# Designing an antibody Fv against a secondary thiamine-phosphate synthase enzyme

The target is a bacterial secondary thiamine-phosphate synthase enzyme: MKSILSRQGIETARDSEVIDITDVVKSVVAESGVQDGVVYVTTMHTTTGIMVNEGLTDVEDDILSMLERVSPEIGDYRHQRFLPSDGQMAVNSISHQRSHLTGIQVVFPIVNGSMVMGGRQTIYFAEFDGPLYREYVVHILGV

The starting Fv, with heavy (HC) and light (LC) chains each numbered sequentially: VH: EVQLQESGPSLVKPSQTLSLTCSVTGDSVTSSRWSWIRKFPGNKLEYMGYIRGKDKTFYHPSLKSRISITRDTSKNQYYLQLNSVTTEDTATYYCARGFNDYWGQGTSVTVSS VL: DIVLTQSPATLSVTPGDSVSLSCRASQSVDHLLHWYQQKSHESPRLLIKYASERMSGIPSRFSGSGSGTDFTLSINSVETEDFGMYFCQQSYTDPYTFGGGTKLEIK

The predicted pose of the binder on its target:
Amino acid sequence: MKSILSRQGIETARDSEVIDITDVVKSVVAESGVQDGVVYVTTMHTTTGIMVNEGLTDVEDDILSMLERVSPEIGDYRHQRFLPSDGQMAVNSISHQRSHLTGIQVVFPIVNGSMVMGGRQTIYFAEFDGPLYREYVVHILGV
Amino acid sequence: EVQLQESGPSLVKPSQTLSLTCSVTGDSVTSSRWSWIRKFPGNKLEYMGYIRGKDKTFYHPSLKSRISITRDTSKNQYYLQLNSVTTEDTATYYCARGFNDYWGQGTSVTVSS
Amino acid sequence: DIVLTQSPATLSVTPGDSVSLSCRASQSVDHLLHWYQQKSHESPRLLIKYASERMSGIPSRFSGSGSGTDFTLSINSVETEDFGMYFCQQSYTDPYTFGGGTKLEIK
């Protein structure tokens, strides 16, 4: 049983965006040499997320719009008023909420050295408080 | 191609306010991160601060009482304002985008009586 | 503030020589260290980001290595256009800081 952990850095360009990391994840799996196992893709930040959806710009925009409606920019948030971080005041409560709704991890099987994915599945790193340098891990368990 | 150009006075008197403009082409100041960096005589560089996202700012702690970084989306420009300058603020001032992958040409500012 | 100490302050070489420039951090900056070149009368140019990632358009004779507190910029077979100032910069913690620079000059 191998346990291979790869740290991945990513520069986000917007305050909110989703970035297709599918090819990076596939490359890490291929380079691992694991033939049968599981890959975990996990963000290391509480204001980001990992998600799988269809790799179309319209779907990406609709997901970001939905998150804005559920966790609106303007609201009465405790993190905004009582925990002044990031140099001034805490102004990123919506980013934590969007991270919570999106989730921090996705998982895929590895069979015969390849990830088992549906044809329309794209793996995204989601940024909710950027632009920032971020990290996620690609963790592979198997043989 | 993204281009940045600094503009403003080359001479400012002590105790006055230094005001500089960065004009941006090839990208929008409403996205990304927009920084001010200065180089003192003697080749010392200082990261002064940036503006990003929904007008979130970061300022170097030593400048925090005197510095303001703002932007004007209609002109696609962002600005540095440094209050109460002294001769120690004499430097070449640069604007830069993102993670410092695009820089302006720099503008030399002298603070002198 | 994290202090970055560059050495040597000046490095005199002949074109064709291979050189290494050192940057030492006062505490760990992980791999969040970047290298810039600044030639006379020019703006700084980002050469290497995150210790070892060469920027697009930068010649392969430039390479970066290191992590934690000790970092090296290597130039294999220096060319005449490489003379100028080299700065390291950390983005691990605010405020971001620069090193004092190394001047690479013709012998």

All structures and binding effects below are computed predictions, not measurements.

## Step 1: HC Ser31→Glu

With HC Ser31→Glu, predicted association with the target improves. The serine, in CDR-H1, makes no steady contact, whereas glutamate packs against target Arg14, plausibly helped by its length and opposite charge. HC Phe99 also gains packing on target Tyr133. This variant becomes the incumbent, the best design so far and the basis for the next step.

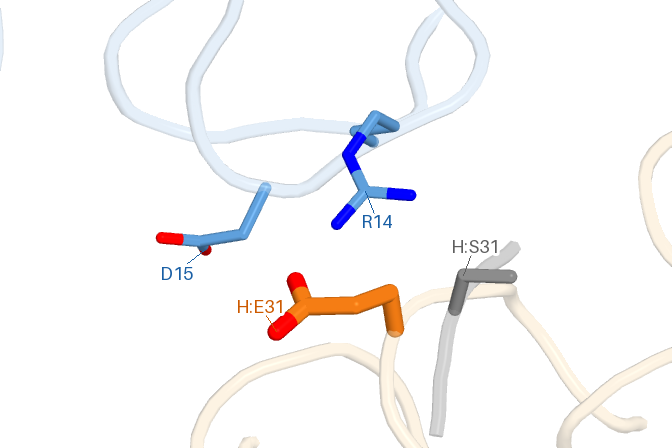
HC Ser31→Glu beside target Arg14 and Asp15, with the old side chain gray, the new one orange and target residues blue. Only one of the repeated predictions is pictured each time, with dashes for its possible hydrogen bonds; the description keeps to bonds found in a majority of the models.

## Step 2: HC Arg52→Asn

Should HC Arg52→Asn be made, recognition is expected to deteriorate sharply. This CDR-H2 arginine forms a salt bridge with target Asp129 and hydrogen-bonds to the backbone of Asp129 and Gly130. The variant has no reliable docking arrangement, probably because asparagine lacks both the reach and the charge. Arg52 stays.

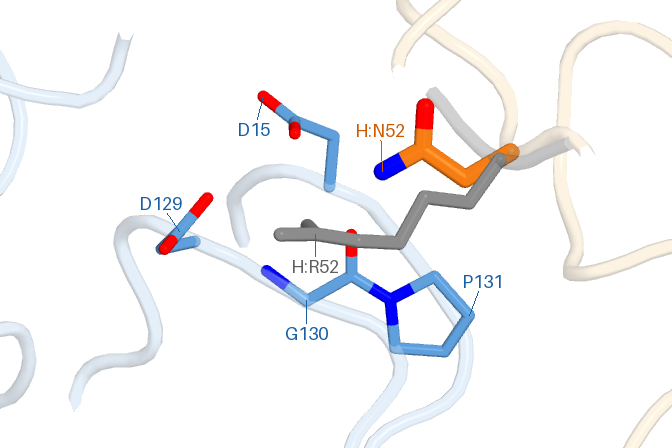
HC Arg52→Asn, overlaid on the earlier design's pose, near target Asp15, Asp129, Gly130 and Pro131.

## Step 3: HC Arg52→Ser and HC Phe99→Lys

Combining HC Arg52→Ser with HC Phe99→Lys probably gives a far worse binder. Serine cannot reproduce the arginine's bonds, while lysine replaces a CDR-H3 ring that packs against target Glu11, Leu132 and Tyr133. No convincing complex emerges, and both are dropped. Since losing Arg52 was already costly alone, we learn little about position 99.

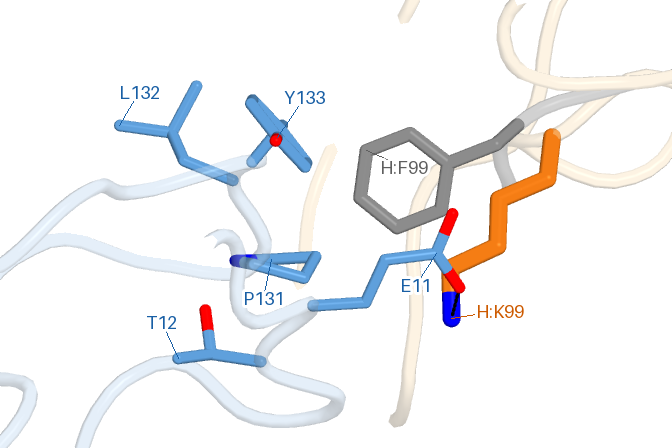
HC Phe99→Lys near target Glu11, Thr12, Pro131, Leu132 and Tyr133.

## Step 4: LC Asp30→Asn and LC Tyr50→Trp

With LC Asp30→Asn and LC Tyr50→Trp in place, the binder is predicted to fall far behind the incumbent. Asp30, in CDR-L1, bridges to target Arg7 but lies near the like-charged target Glu135. Tyr50, in CDR-L2, hydrogen-bonds to target Glu11 and packs on it and Tyr133. The variant cannot be placed confidently, so this step cannot apportion blame. Neither substitution is kept.

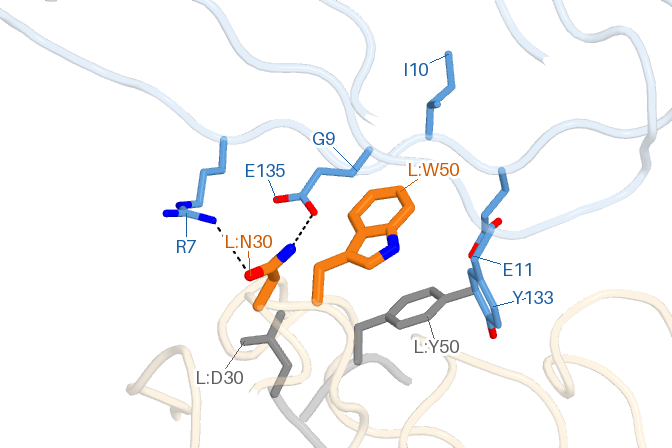
LC Tyr50→Trp and LC Asp30→Asn near target Arg7, Gly9, Glu11, Tyr133 and Glu135.

## Step 5: HC Gly53→Pro

With HC Gly53→Pro, modelled association seems to hold. The CDR-H2 glycine only grazes target Asp15 and Gly130. Proline packs against target Asp15 and Pro131, and HC Glu31 gains a hydrogen bond to the Asp15 backbone. These added contacts bring no clear advantage, so the incumbent stands.

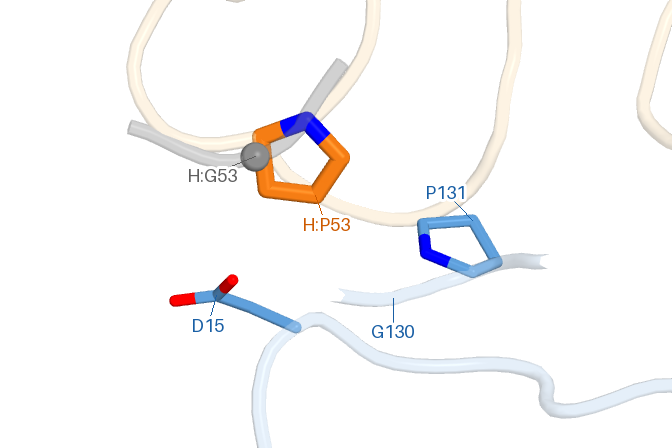
HC Gly53→Pro near target Asp15, Gly130 and Pro131.

## Step 6: LC Tyr50→Arg

Should LC Tyr50→Arg be made, predicted recognition deteriorates severely. Arginine might seem a natural partner for target Glu11, yet no dependable pose results. A flexible, charged chain is presumably a poor replacement for a ring resting against target Glu11 and Tyr133. Tyrosine remains.

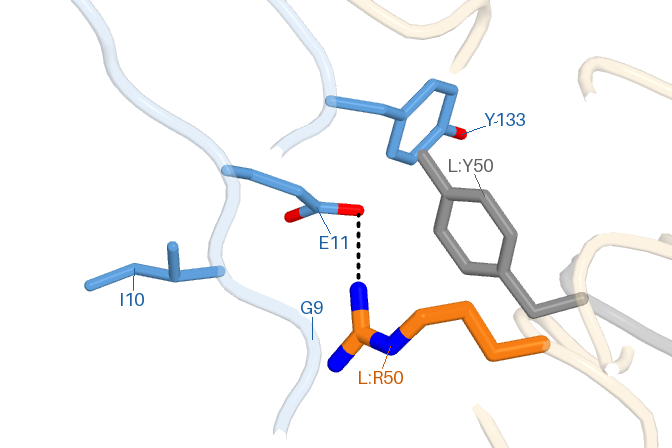
LC Tyr50→Arg near target Gly9, Ile10, Glu11 and Tyr133.

## Step 7: HC Phe58→Leu

HC Phe58→Leu is probably a neutral change for binding. This CDR-H2 phenylalanine merely brushes target Asp86 and Gln88, and leucine makes no lasting contact, so there seems little to lose. HC Arg52 gains packing on target Leu132, but the incumbent is retained.

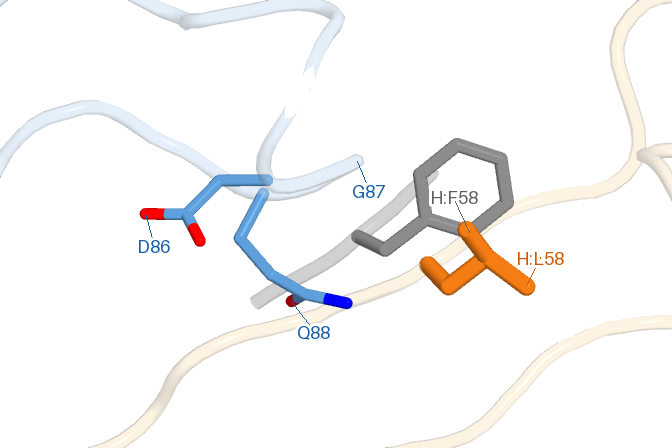
HC Phe58→Leu near target Asp86, Gly87 and Gln88.

## Step 8: LC Tyr50→Trp

With LC Tyr50→Trp alone, the binder is predicted to underperform the incumbent by a wide margin. Tyrosine's contacts with target Glu11 and Tyr133 give way to an uncertain placement, so this substitution could by itself account for step 4. The larger ring may be awkward to accommodate here, and it is rejected.

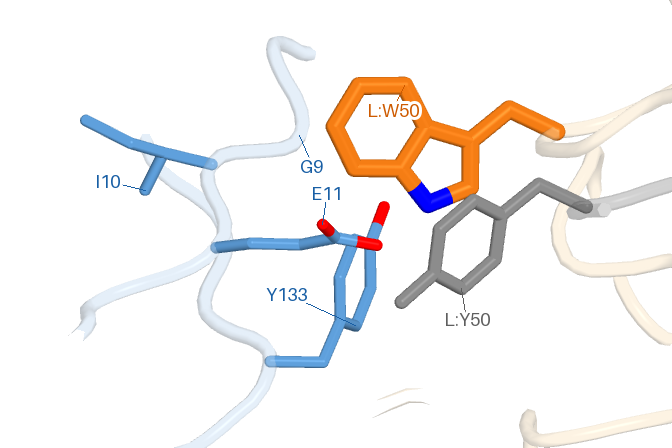
LC Tyr50→Trp near target Gly9, Ile10, Glu11 and Tyr133.

## Step 9: HC Glu31→Ser and LC His31→Ser

With HC Glu31→Ser and LC His31→Ser, computed association weakens greatly. The first undoes step 1, and the second removes a CDR-L1 ring that packs on and hydrogen-bonds to target Tyr133. No credible pose remains. Because the starting design docks with HC Ser31, suspicion falls mainly on the lost histidine. Both are discarded.

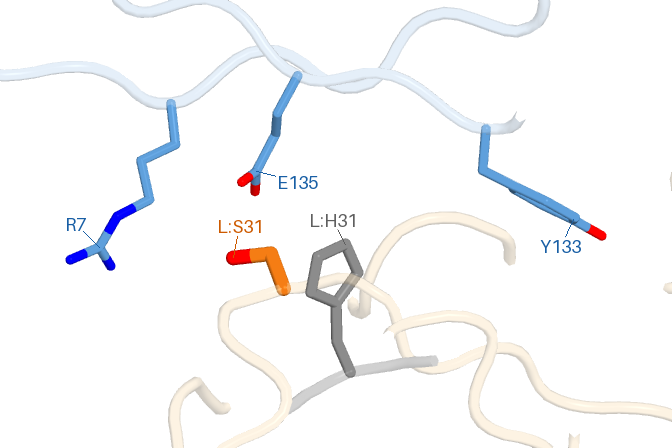
LC His31→Ser near target Arg7, Tyr133 and Glu135.

## Step 10: HC Tyr59→Thr and LC Tyr50→Ile

Should HC Tyr59→Thr and LC Tyr50→Ile be made, recognition is expected to suffer badly. HC Tyr59, in CDR-H2, hardly reaches target Asp86 and Gly87, whereas LC Tyr50 is closely engaged. The variant has no well-defined pose. Exchanging the flat LC ring for branched isoleucine is the likelier cause, though it is not isolated. The incumbent is unchanged.

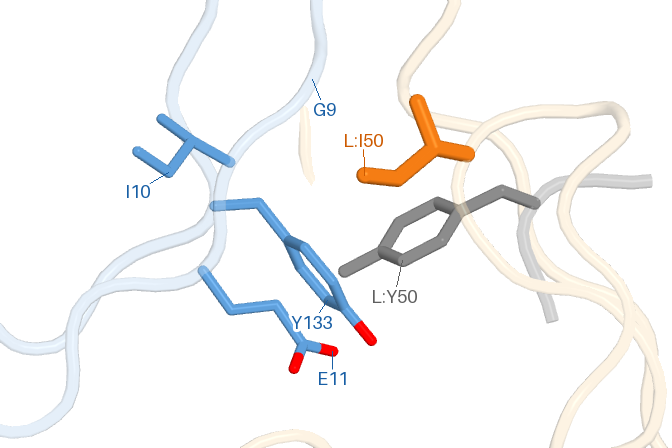
LC Tyr50→Ile near target Gly9, Ile10, Glu11 and Tyr133.

## Step 11: HC Lys56→His and LC Lys49→His

Pairing HC Lys56→His with LC Lys49→His probably makes a much poorer binder. Lys56, in CDR-H2, forms salt bridges with target Asp15 and Asp129 and packs on Val91. Lys49, a framework residue, bridges to target Glu11. Histidine is shorter and mostly uncharged at neutral pH, which may explain why no confident complex is found. Either loss could be responsible, and both lysines stay.

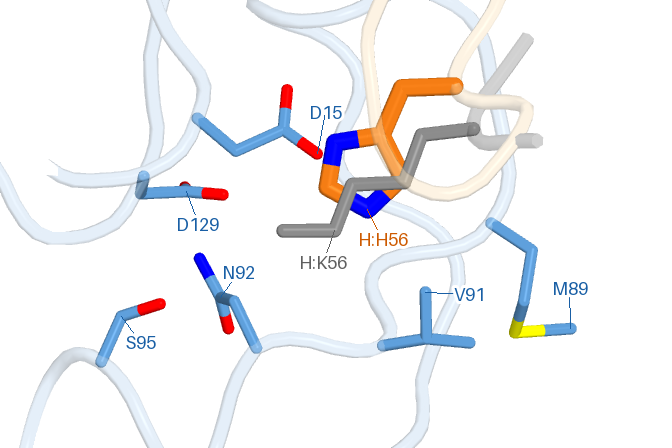
HC Lys56→His near target Asp15, Val91 and Asp129.

## Step 12: HC Ser32→Gly and LC Tyr50→Phe

With HC Ser32→Gly and LC Tyr50→Phe in place, the binder is predicted to outbind the incumbent. In CDR-H1, glycine skims target Ala13 and Pro131 just as serine does. Phenylalanine gives up the hydrogen bond to target Glu11 but keeps the ring's packing and extends it to Gly9 and Ile10, suggesting that the hydroxyl is dispensable.

Elsewhere, HC Arg33 gains packing on target Pro131 and Tyr133, HC Phe99 reaches target Thr12, and HC Lys54 no longer sits near the like-charged target Arg98. Target Tyr133 loses its hydrogen bond with LC His31 and its packing with LC Leu32. Neither substitution can be credited alone, and both carry forward.

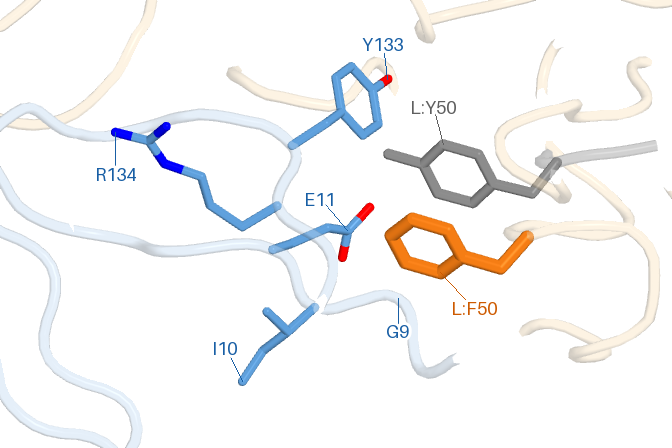
LC Tyr50→Phe near target Gly9, Ile10, Glu11 and Tyr133.

## Step 13: LC His31→Tyr and LC Phe50→Tyr

With LC His31→Tyr and LC Phe50→Tyr, predicted association deteriorates steeply. In the incumbent, His31 packs on target Arg7, Gln8 and Glu135 and hydrogen-bonds to Glu135 and the Gly9 backbone. The variant finds no trustworthy pose. Earlier designs tolerate Tyr50, so the bulkier ring at 31 is the stronger suspect, although this is unproven. Neither is adopted.

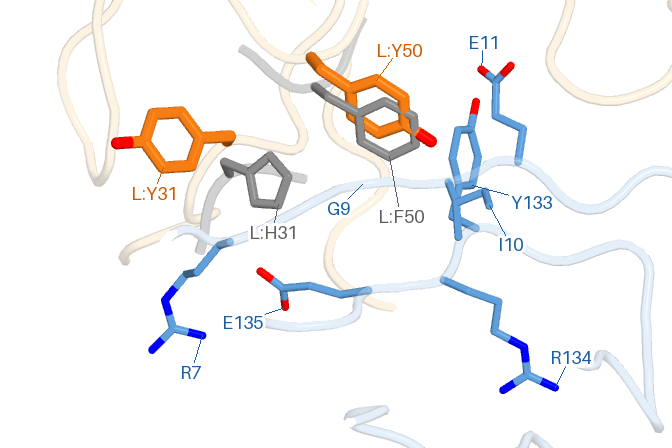
LC Phe50→Tyr and LC His31→Tyr near target Arg7, Gly9, Glu11, Tyr133 and Glu135.

## Step 14: HC Gly53→Pro and LC Asp30→Asn

Should HC Gly53→Pro and LC Asp30→Asn be made, recognition is expected to improve. Proline again packs on target Asp15 and Pro131. Asparagine gives up the salt bridge to target Arg7 but packs against it, and replaces a like-charge encounter with target Glu135 with a hydrogen bond. Proline was neutral in step 5, which hints that this relief matters, but the background has since changed and asparagine is never tried alone. The pair enters the incumbent.

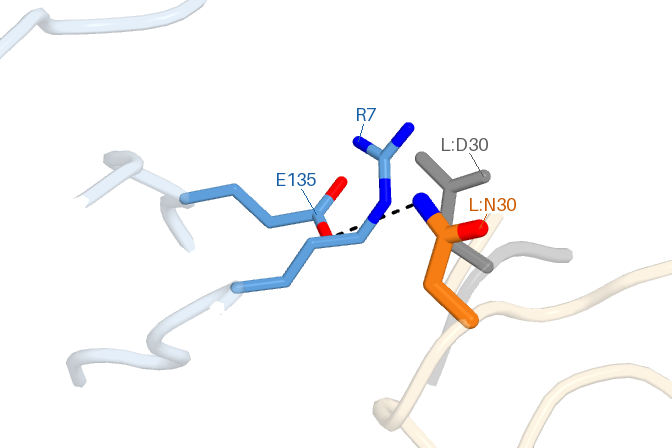
LC Asp30→Asn near target Arg7 and Glu135.

## Step 15: HC Phe58→Leu and LC Phe50→Trp

HC Phe58→Leu together with LC Phe50→Trp probably yields a worse binder. Phe58 now packs on target Gln88, which leucine scarcely reaches, so the neutral result of step 7 may no longer apply. Tryptophan this time docks, touching the same target residues as phenylalanine. However, HC Arg52 loses packing on target Pro131, HC Lys56 its salt bridge to target Asp15, and LC Asn30 its packing on target Glu135. Either substitution could be shifting the fit, and both are dropped.

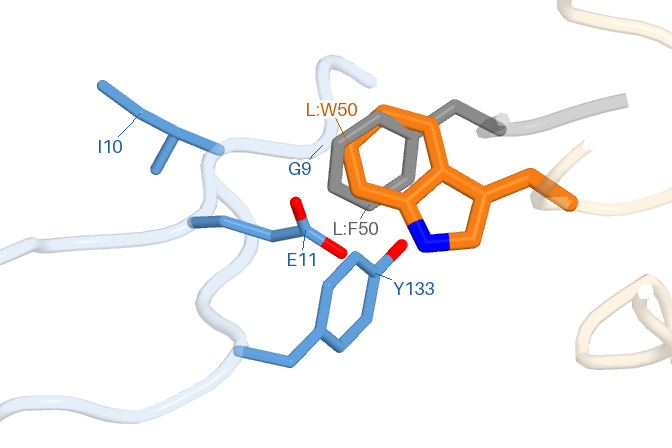
LC Phe50→Trp near target Gly9, Ile10, Glu11 and Tyr133.

## The resulting design

The best design is that of step 14, carrying HC Ser31→Glu, Ser32→Gly and Gly53→Pro with LC Asp30→Asn and Tyr50→Phe. It is predicted to bind far better than the start, with moderate confidence in the modelled interface.

Its sequence: VH: EVQLQESGPSLVKPSQTLSLTCSVTGDSVTEGRWSWIRKFPGNKLEYMGYIRPKDKTFYHPSLKSRISITRDTSKNQYYLQLNSVTTEDTATYYCARGFNDYWGQGTSVTVSS VL: DIVLTQSPATLSVTPGDSVSLSCRASQSVNHLLHWYQQKSHESPRLLIKFASERMSGIPSRFSGSGSGTDFTLSINSVETEDFGMYFCQQSYTDPYTFGGGTKLEIK

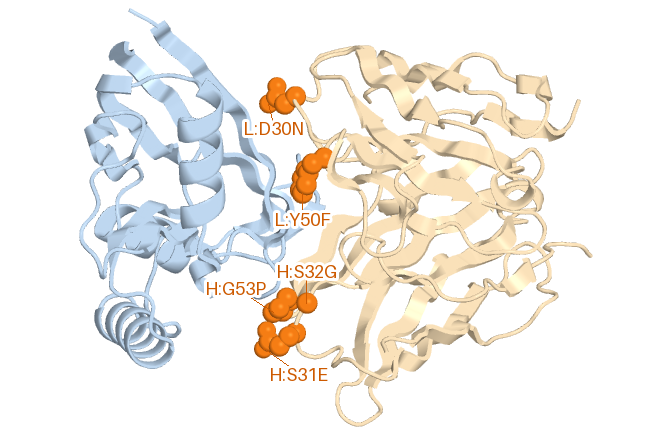
The whole final complex, with the target pale blue, the binder pale orange and side chains that differ from the start as orange spheres.

## What this target wants from a binder

The predictions favor long, positive side chains facing the target's acidic residues: HC Arg52 at Asp129, HC Lys54 at Asp15 and Glu73, HC Lys56 at Asp15 and Asp129, and LC Lys49 at Glu11. The evidence is most direct for Arg52.

They also favor rings against the target's strands. LC Phe50 covers target Gly9 to Glu11 and Tyr133, while HC Phe99 packs on target Glu11, Thr12 and Pro131 to Tyr133. Near target Arg7 and Glu135, the preferred design has a neutral amide at LC 30 and histidine at LC 31. HC Glu31 helps when introduced, though it has no steady contact in the final model.

The predictions argue against shortening HC Arg52 and against arginine or tryptophan at LC 50. On evidence from paired substitutions only, they also discourage isoleucine there, replacing LC His31, and exchanging HC Lys56 and LC Lys49 for histidine.